Client: The target is a Polyangiaceae protein containing a class 1 helix-hairpin-helix DNA-binding motif: MLDGGIADAEVPATAVLPDGRVVLNLASAEDLRRLPGIGPTKAAGILALRMKLKRFRKIEDLRRVKGIGRRSLERLRPLCVVDPP

The starting minibinder is: MSSDDDDVRKATPVIEYLVEEGRRRNSSGSSSSSSGDAEMDRFIDELADEYERTGDPRAALRIMNRFFS

Co-folded model of the target and the binder:
Amino acid sequence: MLDGGIADAEVPATAVLPDGRVVLNLASAEDLRRLPGIGPTKAAGILALRMKLKRFRKIEDLRRVKGIGRRSLERLRPLCVVDPP
Amino acid sequence: MSSDDDDVRKATPVIEYLVEEGRRRNSSGSSSSSSGDAEMDRFIDELADEYERTGDPRAALRIMNRFFS
Repeated sequence: MLDGGIADAEVPATAVLPDGRVVLNLASAEDLRRLPGIGPTKAAGILALRMKLKRFRKIEDLRRVKGIGRRSLERLRPLCVVDPP
Repeated sequence: MSSDDDDVRKATPVIEYLVEEGRRRNSSGSSSSSSGDAEMDRFIDELADEYERTGDPRAALRIMNRFFS
């Protein structure tokens, strides 16, 4: 039986969830660089875009970063969440 | 204190990261494997140059807003 009766007192404060997905609104450049196809330049662009938007509202916002196309977005979609659960 | 000051405060570490990345790219050969991303490279270089010249995160934010507008 799952232990859902115990309060989940430890909410992840980090940008990486226990299942390995990266929380885009909390991620650092290092967290973002863990993603496939995301090097230092792309991570920098993602952070700049997040700052301009105040926060990402949807995963598709990443396409506004030059060099992140539709194919890259589809690979990232299962690896990221926008906001912490 | 206002939300505009909070935006500048939050932007400073991001701006500094962008500046550092731009300097790294300039000091060594480009690590860009994608030749189609010249606009991103230019954006980072322009922001880094402007921030280093002015020391003003608002100038960097203006460049950023232009790029993503």

Where do they meet?

Consultant: Three binder helices cover a mostly helical target patch, where nonpolar Ala44, Leu47, Ala48 and Met51 lie alongside Thr41 and several lysines. All structures and binding effects here are computed estimates, untested by experiment.

Client: In the binder, take glutamate in place of Ile44, which touches target Thr41, and glutamine in place of Ser69, which grazes target Lys52. Does this design hold on more tightly?

Consultant: Seemingly not; its predicted grip loosens. No reliable pose emerges, perhaps because burying a charge at binder position 44 is costly.

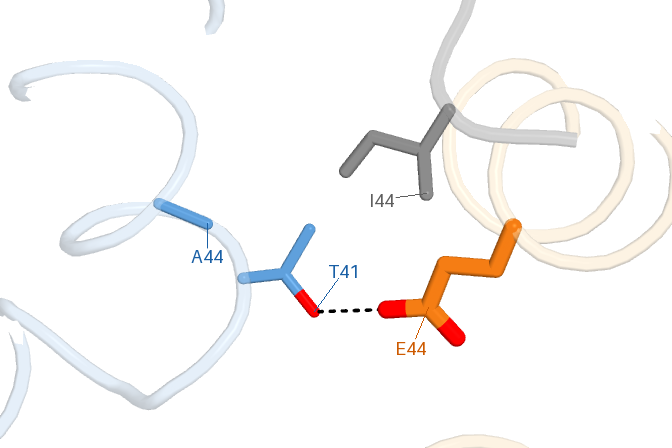
Glutamate in place of Ile44 near target Thr41 and Ala44, with the old side chain gray, the new orange and target residues blue. The close-ups each come from a single predicted structure, whose polar contacts are dashed; some don't hold up in repeat predictions, and the text doesn't count them.

Client: Do alanine in place of Ile44 and phenylalanine in place of Asn65, which hydrogen-bonds to target Lys52, make association less stable?

Consultant: No, modelled stability is about the same, so neither stays. Alanine still meets target Thr41, and phenylalanine rests against target Lys52, possibly offsetting the lost bond.

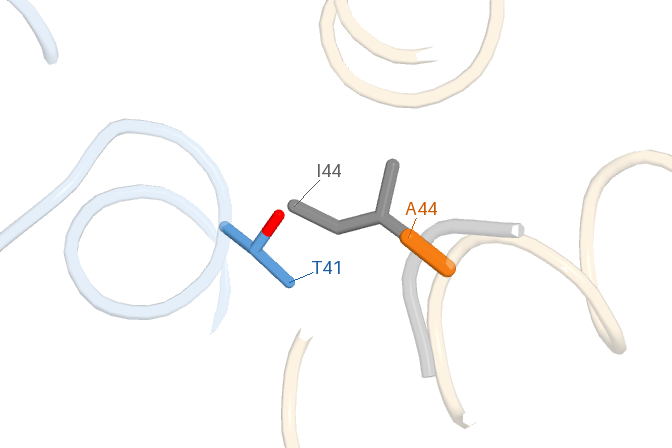
Alanine in place of Ile44, beside target Thr41.

Client: Leu18 touches target Ala44; Phe68 touches target Ala48, Leu49 and Lys52. Which way do asparagine in place of Leu18 and alanine in place of Phe68 push binding?

Consultant: Sharply downward in the prediction, leaving no dependable pose. Both remove nonpolar surface, a likely cause.

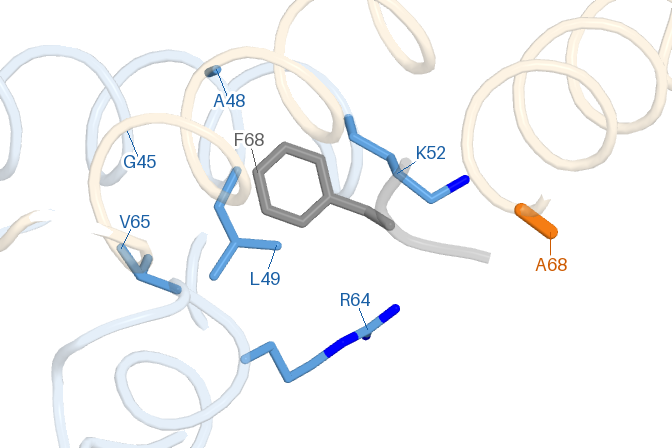
Alanine in place of Phe68, near target Ala48, Leu49 and Lys52.

Client: Glu21 touches target Pro40; Asp37 salt-bridges target Lys42. With arginine in place of Leu18, glutamine in place of Glu21 and glutamate in place of Asp37, is the binder a weaker or stronger partner?

Consultant: Much weaker, the prediction suggests. Its placement is uncertain; arginine may suit the nonpolar patch poorly.

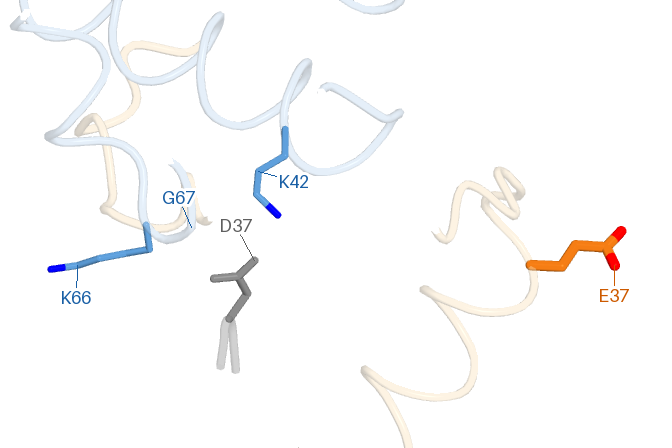
Glutamate in place of Asp37, near target Lys42.

Client: Ala11 touches target Met51. Is affinity gained or lost with leucine in place of Ala11, proline in place of Glu21 and tyrosine in place of Asp37?

Consultant: Much predicted affinity is lost, and no pose is trustworthy. Proline may disrupt the first helix, and tyrosine cannot keep the salt bridge.

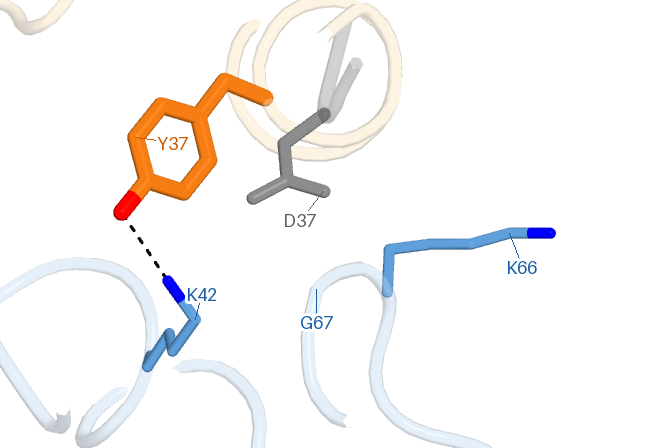
Tyrosine in place of Asp37, near target Lys42.

Client: Met40 touches target Thr41, Gly45, Val65 and Lys66. Do glutamine in place of Met40 and arginine in place of Phe68 tighten the hold?

Consultant: Seemingly not; the modelled grip stays similar, so the start remains the working design. Glutamine makes only glancing contacts, and arginine lies against target Lys52 and Lys54. The binder shifts, and new contacts from its first helix may compensate.

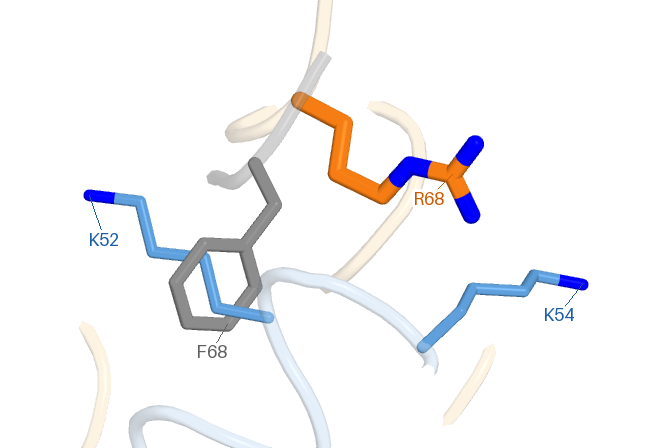
Arginine in place of Phe68, beside target Lys52 and Lys54.

Client: Lys10 grazes target Met51; Tyr17 touches target Ala29, Ala44 and Leu47. Do arginine in place of Lys10 and valine in place of Tyr17 make association less stable?

Consultant: No, predicted association becomes more stable, and this becomes the working design. Valine still meets target Ala44 and Leu47, while binder Glu21 replaces Arg25 in hydrogen-bonding to target Thr41. The smaller side chain may let the helix settle closer, though neither edit appears alone.

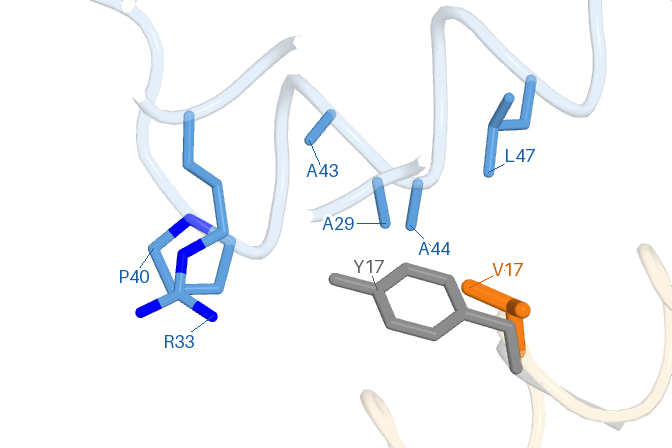
Valine in place of Tyr17, near target Ala29, Ala44 and Leu47.

Client: Leu18 now touches target Ala44 and Ala48, Arg24 grazes target Pro40, and Glu39 salt-bridges target Lys66. Where do alanine in place of Leu18, glycine in place of Arg24 and glutamine in place of Glu39 push binding?

Consultant: Far downward, as computed, with no credible pose. Lost packing, a floppier helix and the missing charge could all contribute.

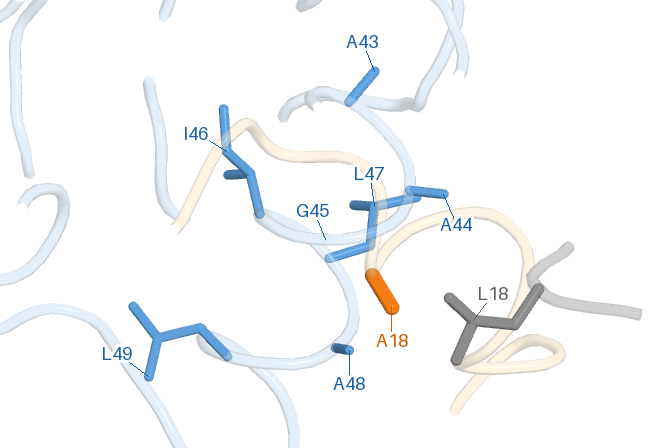
Alanine in place of Leu18, near target Ala44 and Ala48.

Client: Asp41 grazes target Thr41, Met64 touches target Ala48 and Met51, and Phe67 meets target Lys66. Do glutamate in place of Asp41, isoleucine in place of Met64 and histidine in place of Phe67 make a weaker or stronger partner?

Consultant: Stronger, it appears from the model, and all three carry forward. Isoleucine keeps only target Met51 and the others retain their neighbors, so the contacts leave the gain unexplained.

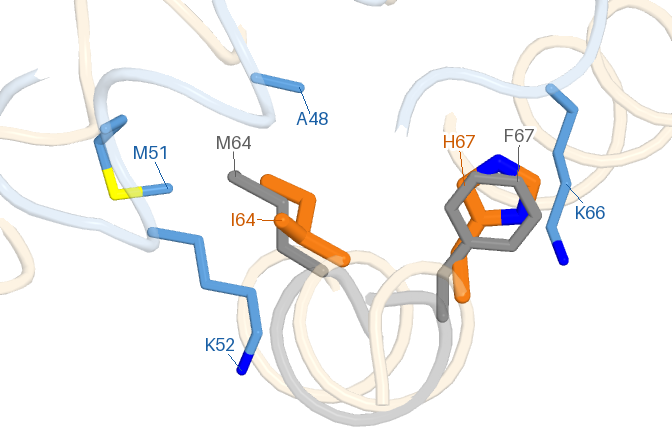
Isoleucine in place of Met64 and histidine in place of Phe67, near target Met51 and Lys66.

Client: Is affinity gained or lost with aspartate in place of Glu21, which bonds to target Thr41, and lysine in place of Ile64, which touches target Met51?

Consultant: Predicted affinity falls steeply, and the placement is unreliable. Aspartate may be too short for the bond, and lysine brings charge to a nonpolar contact.

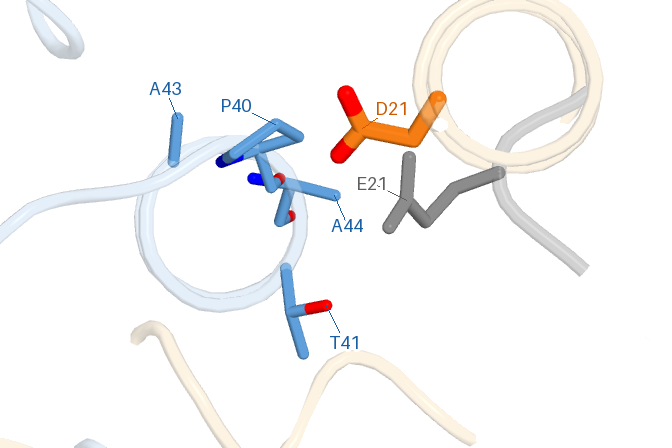
Aspartate in place of Glu21, near target Pro40 and Thr41.

Client: Val14 touches target Leu47, Ala48 and Met51. Does a design with methionine in place of Val14 and tyrosine in place of both Val17 and Ile64 hold on more tightly?

Consultant: Seemingly not; its computed grip loosens greatly. Tyr64 adds hydrogen bonds to the target backbone, but binder Glu21 loses target Thr41. The combined bulk may prop the first helix away.

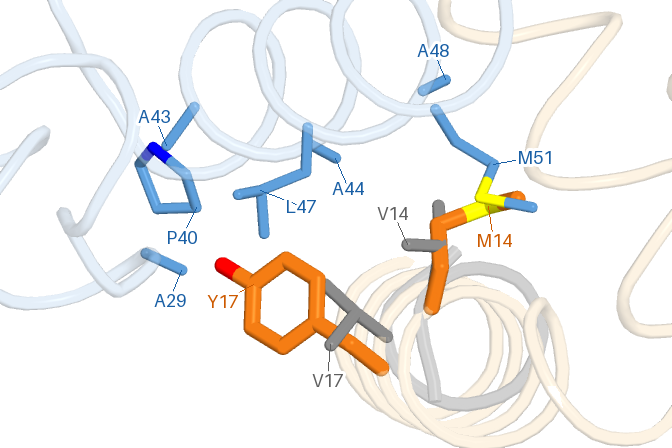
Tyrosine in place of Val17 and methionine in place of Val14, near target Ala44, Leu47 and Met51.

Client: Glu16 has no lasting target contact; Gly36 skims target Lys66 and Gly67. Do arginine in place of Glu16 and aspartate in place of Gly36 destabilize the association?

Consultant: No, modelled association becomes more stable, and both join the working design. Arginine stays off the target, while aspartate rests against target Lys66. Charge attraction may help, though no new salt bridge appears.

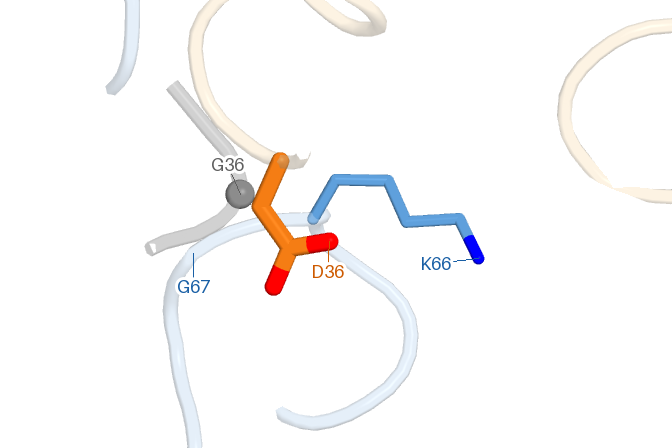
Aspartate in place of Gly36, near target Lys66 and Gly67.

Client: Val17 and Leu18 both touch target Ala44. In which direction do phenylalanine in place of Val17 and isoleucine in place of Leu18 push binding?

Consultant: Steeply downward, by prediction. Isoleucine keeps leucine's partners, but phenylalanine trades target Ala44 for Ala29, and binder Val14 loses target Ala48. The ring or isoleucine's branching may spoil the close fit.

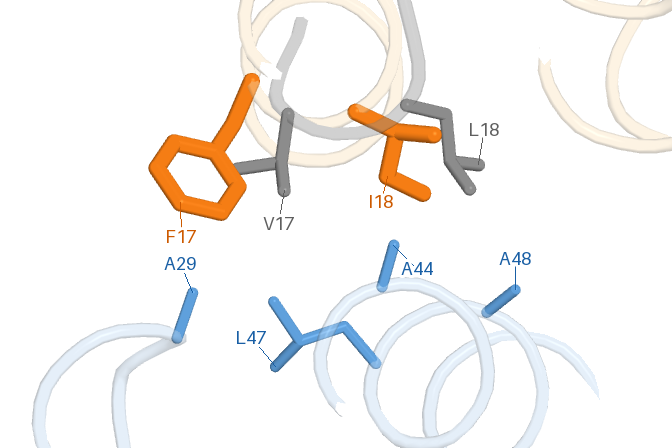
Phenylalanine in place of Val17 and isoleucine in place of Leu18, near target Ala29, Ala44, Leu47 and Ala48.

Client: Glu21 and Ile44 both meet target Thr41. Do serine in place of Glu21 and valine in place of Ile44 give a weaker or stronger partner?

Consultant: Far weaker, the model suggests. Both lose target Thr41, probably because they are too short.

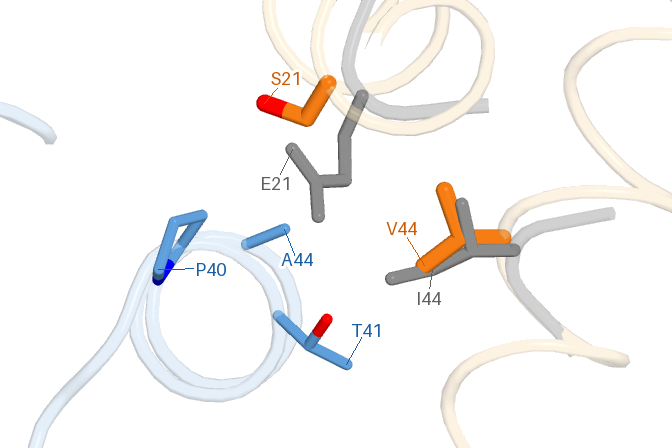
Serine in place of Glu21 and valine in place of Ile44, near target Pro40, Thr41 and Ala44.

Client: Is affinity gained or lost with alanine in place of Leu18, which covers target Ala44 and Ala48, and phenylalanine in place of Ile44?

Consultant: Much computed affinity is lost. Phenylalanine reaches target Thr41, Ala44 and Gly45, but alanine makes no lasting contact, and binder Ala11, Val14 and Val17 each lose packing. The ring apparently cannot stand in for leucine.

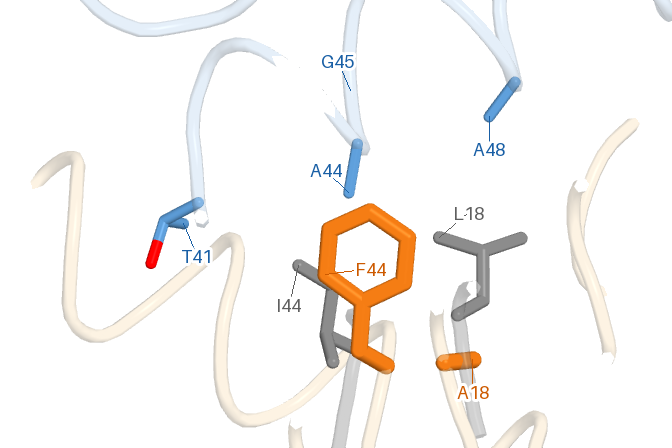
Phenylalanine in place of Ile44 and alanine in place of Leu18, near target Thr41, Ala44 and Ala48.

Client: Glu20 and Asp56 lack persistent target contacts; Glu39 pairs with target Lys66. Do alanine in place of Glu20, proline in place of Glu39 and serine in place of Asp56 tighten the hold?

Consultant: Seemingly not; the predicted grip stays similar, and none is kept. Proline still touches target Lys66, suggesting the salt bridge is dispensable.

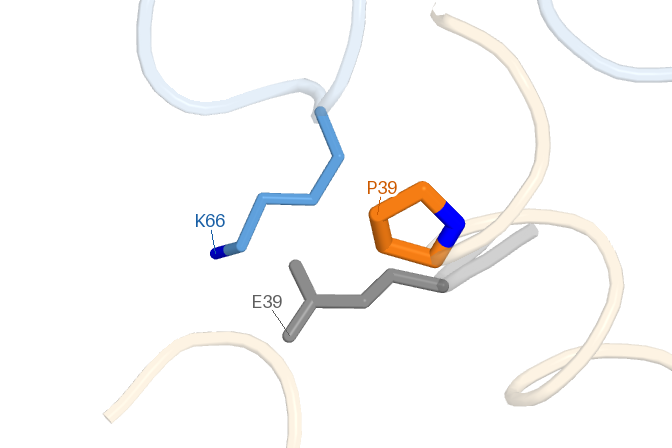
Proline in place of Glu39, beside target Lys66.

Client: Do isoleucine in place of Glu39 and tyrosine in place of Leu61, which touches target Met51, make association less stable?

Consultant: No, computed stability is about the same, and the working design stands. Tyrosine keeps target Met51 and isoleucine lies against target Lys66, where packing again seems sufficient.

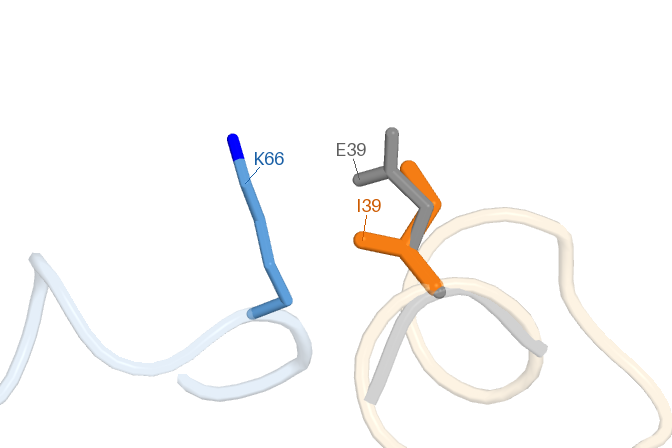
Isoleucine in place of Glu39, beside target Lys66.

Client: Which design is best overall?

Consultant: The one carrying Arg10, Arg16, Val17, Asp36, Glu41, Ile64 and His67, confidently modelled and predicted to bind far better than the start: MSSDDDDVRRATPVIRVLVEEGRRRNSSGSSSSSSDDAEMERFIDELADEYERTGDPRAALRIINRHFS

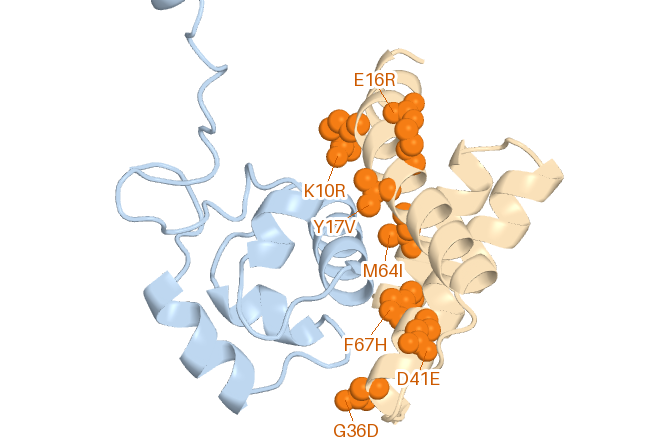
The final complex, with the target pale blue, the binder pale orange and changed side chains as orange spheres.

Client: What does this target want from a binder?

Consultant: The predictions favor a first helix fitted closely to target Ala44, Leu47, Ala48 and Met51, with compact valines at binder positions 14 and 17, leucine at 18, and glutamate at 21 reaching target Thr41. Binder Met40, Ile44, Ile64 and Phe68 add nonpolar packing, though some substitutions there are tolerated. Acidic binder residues at 36 and 37 face target lysines, while 39 is permissive.

They disfavor replacing Leu18, shortening Glu21, adding bulk at 14 and 17, or putting charge at 44 or 64. Because the edits come in groups, each preference remains an inference.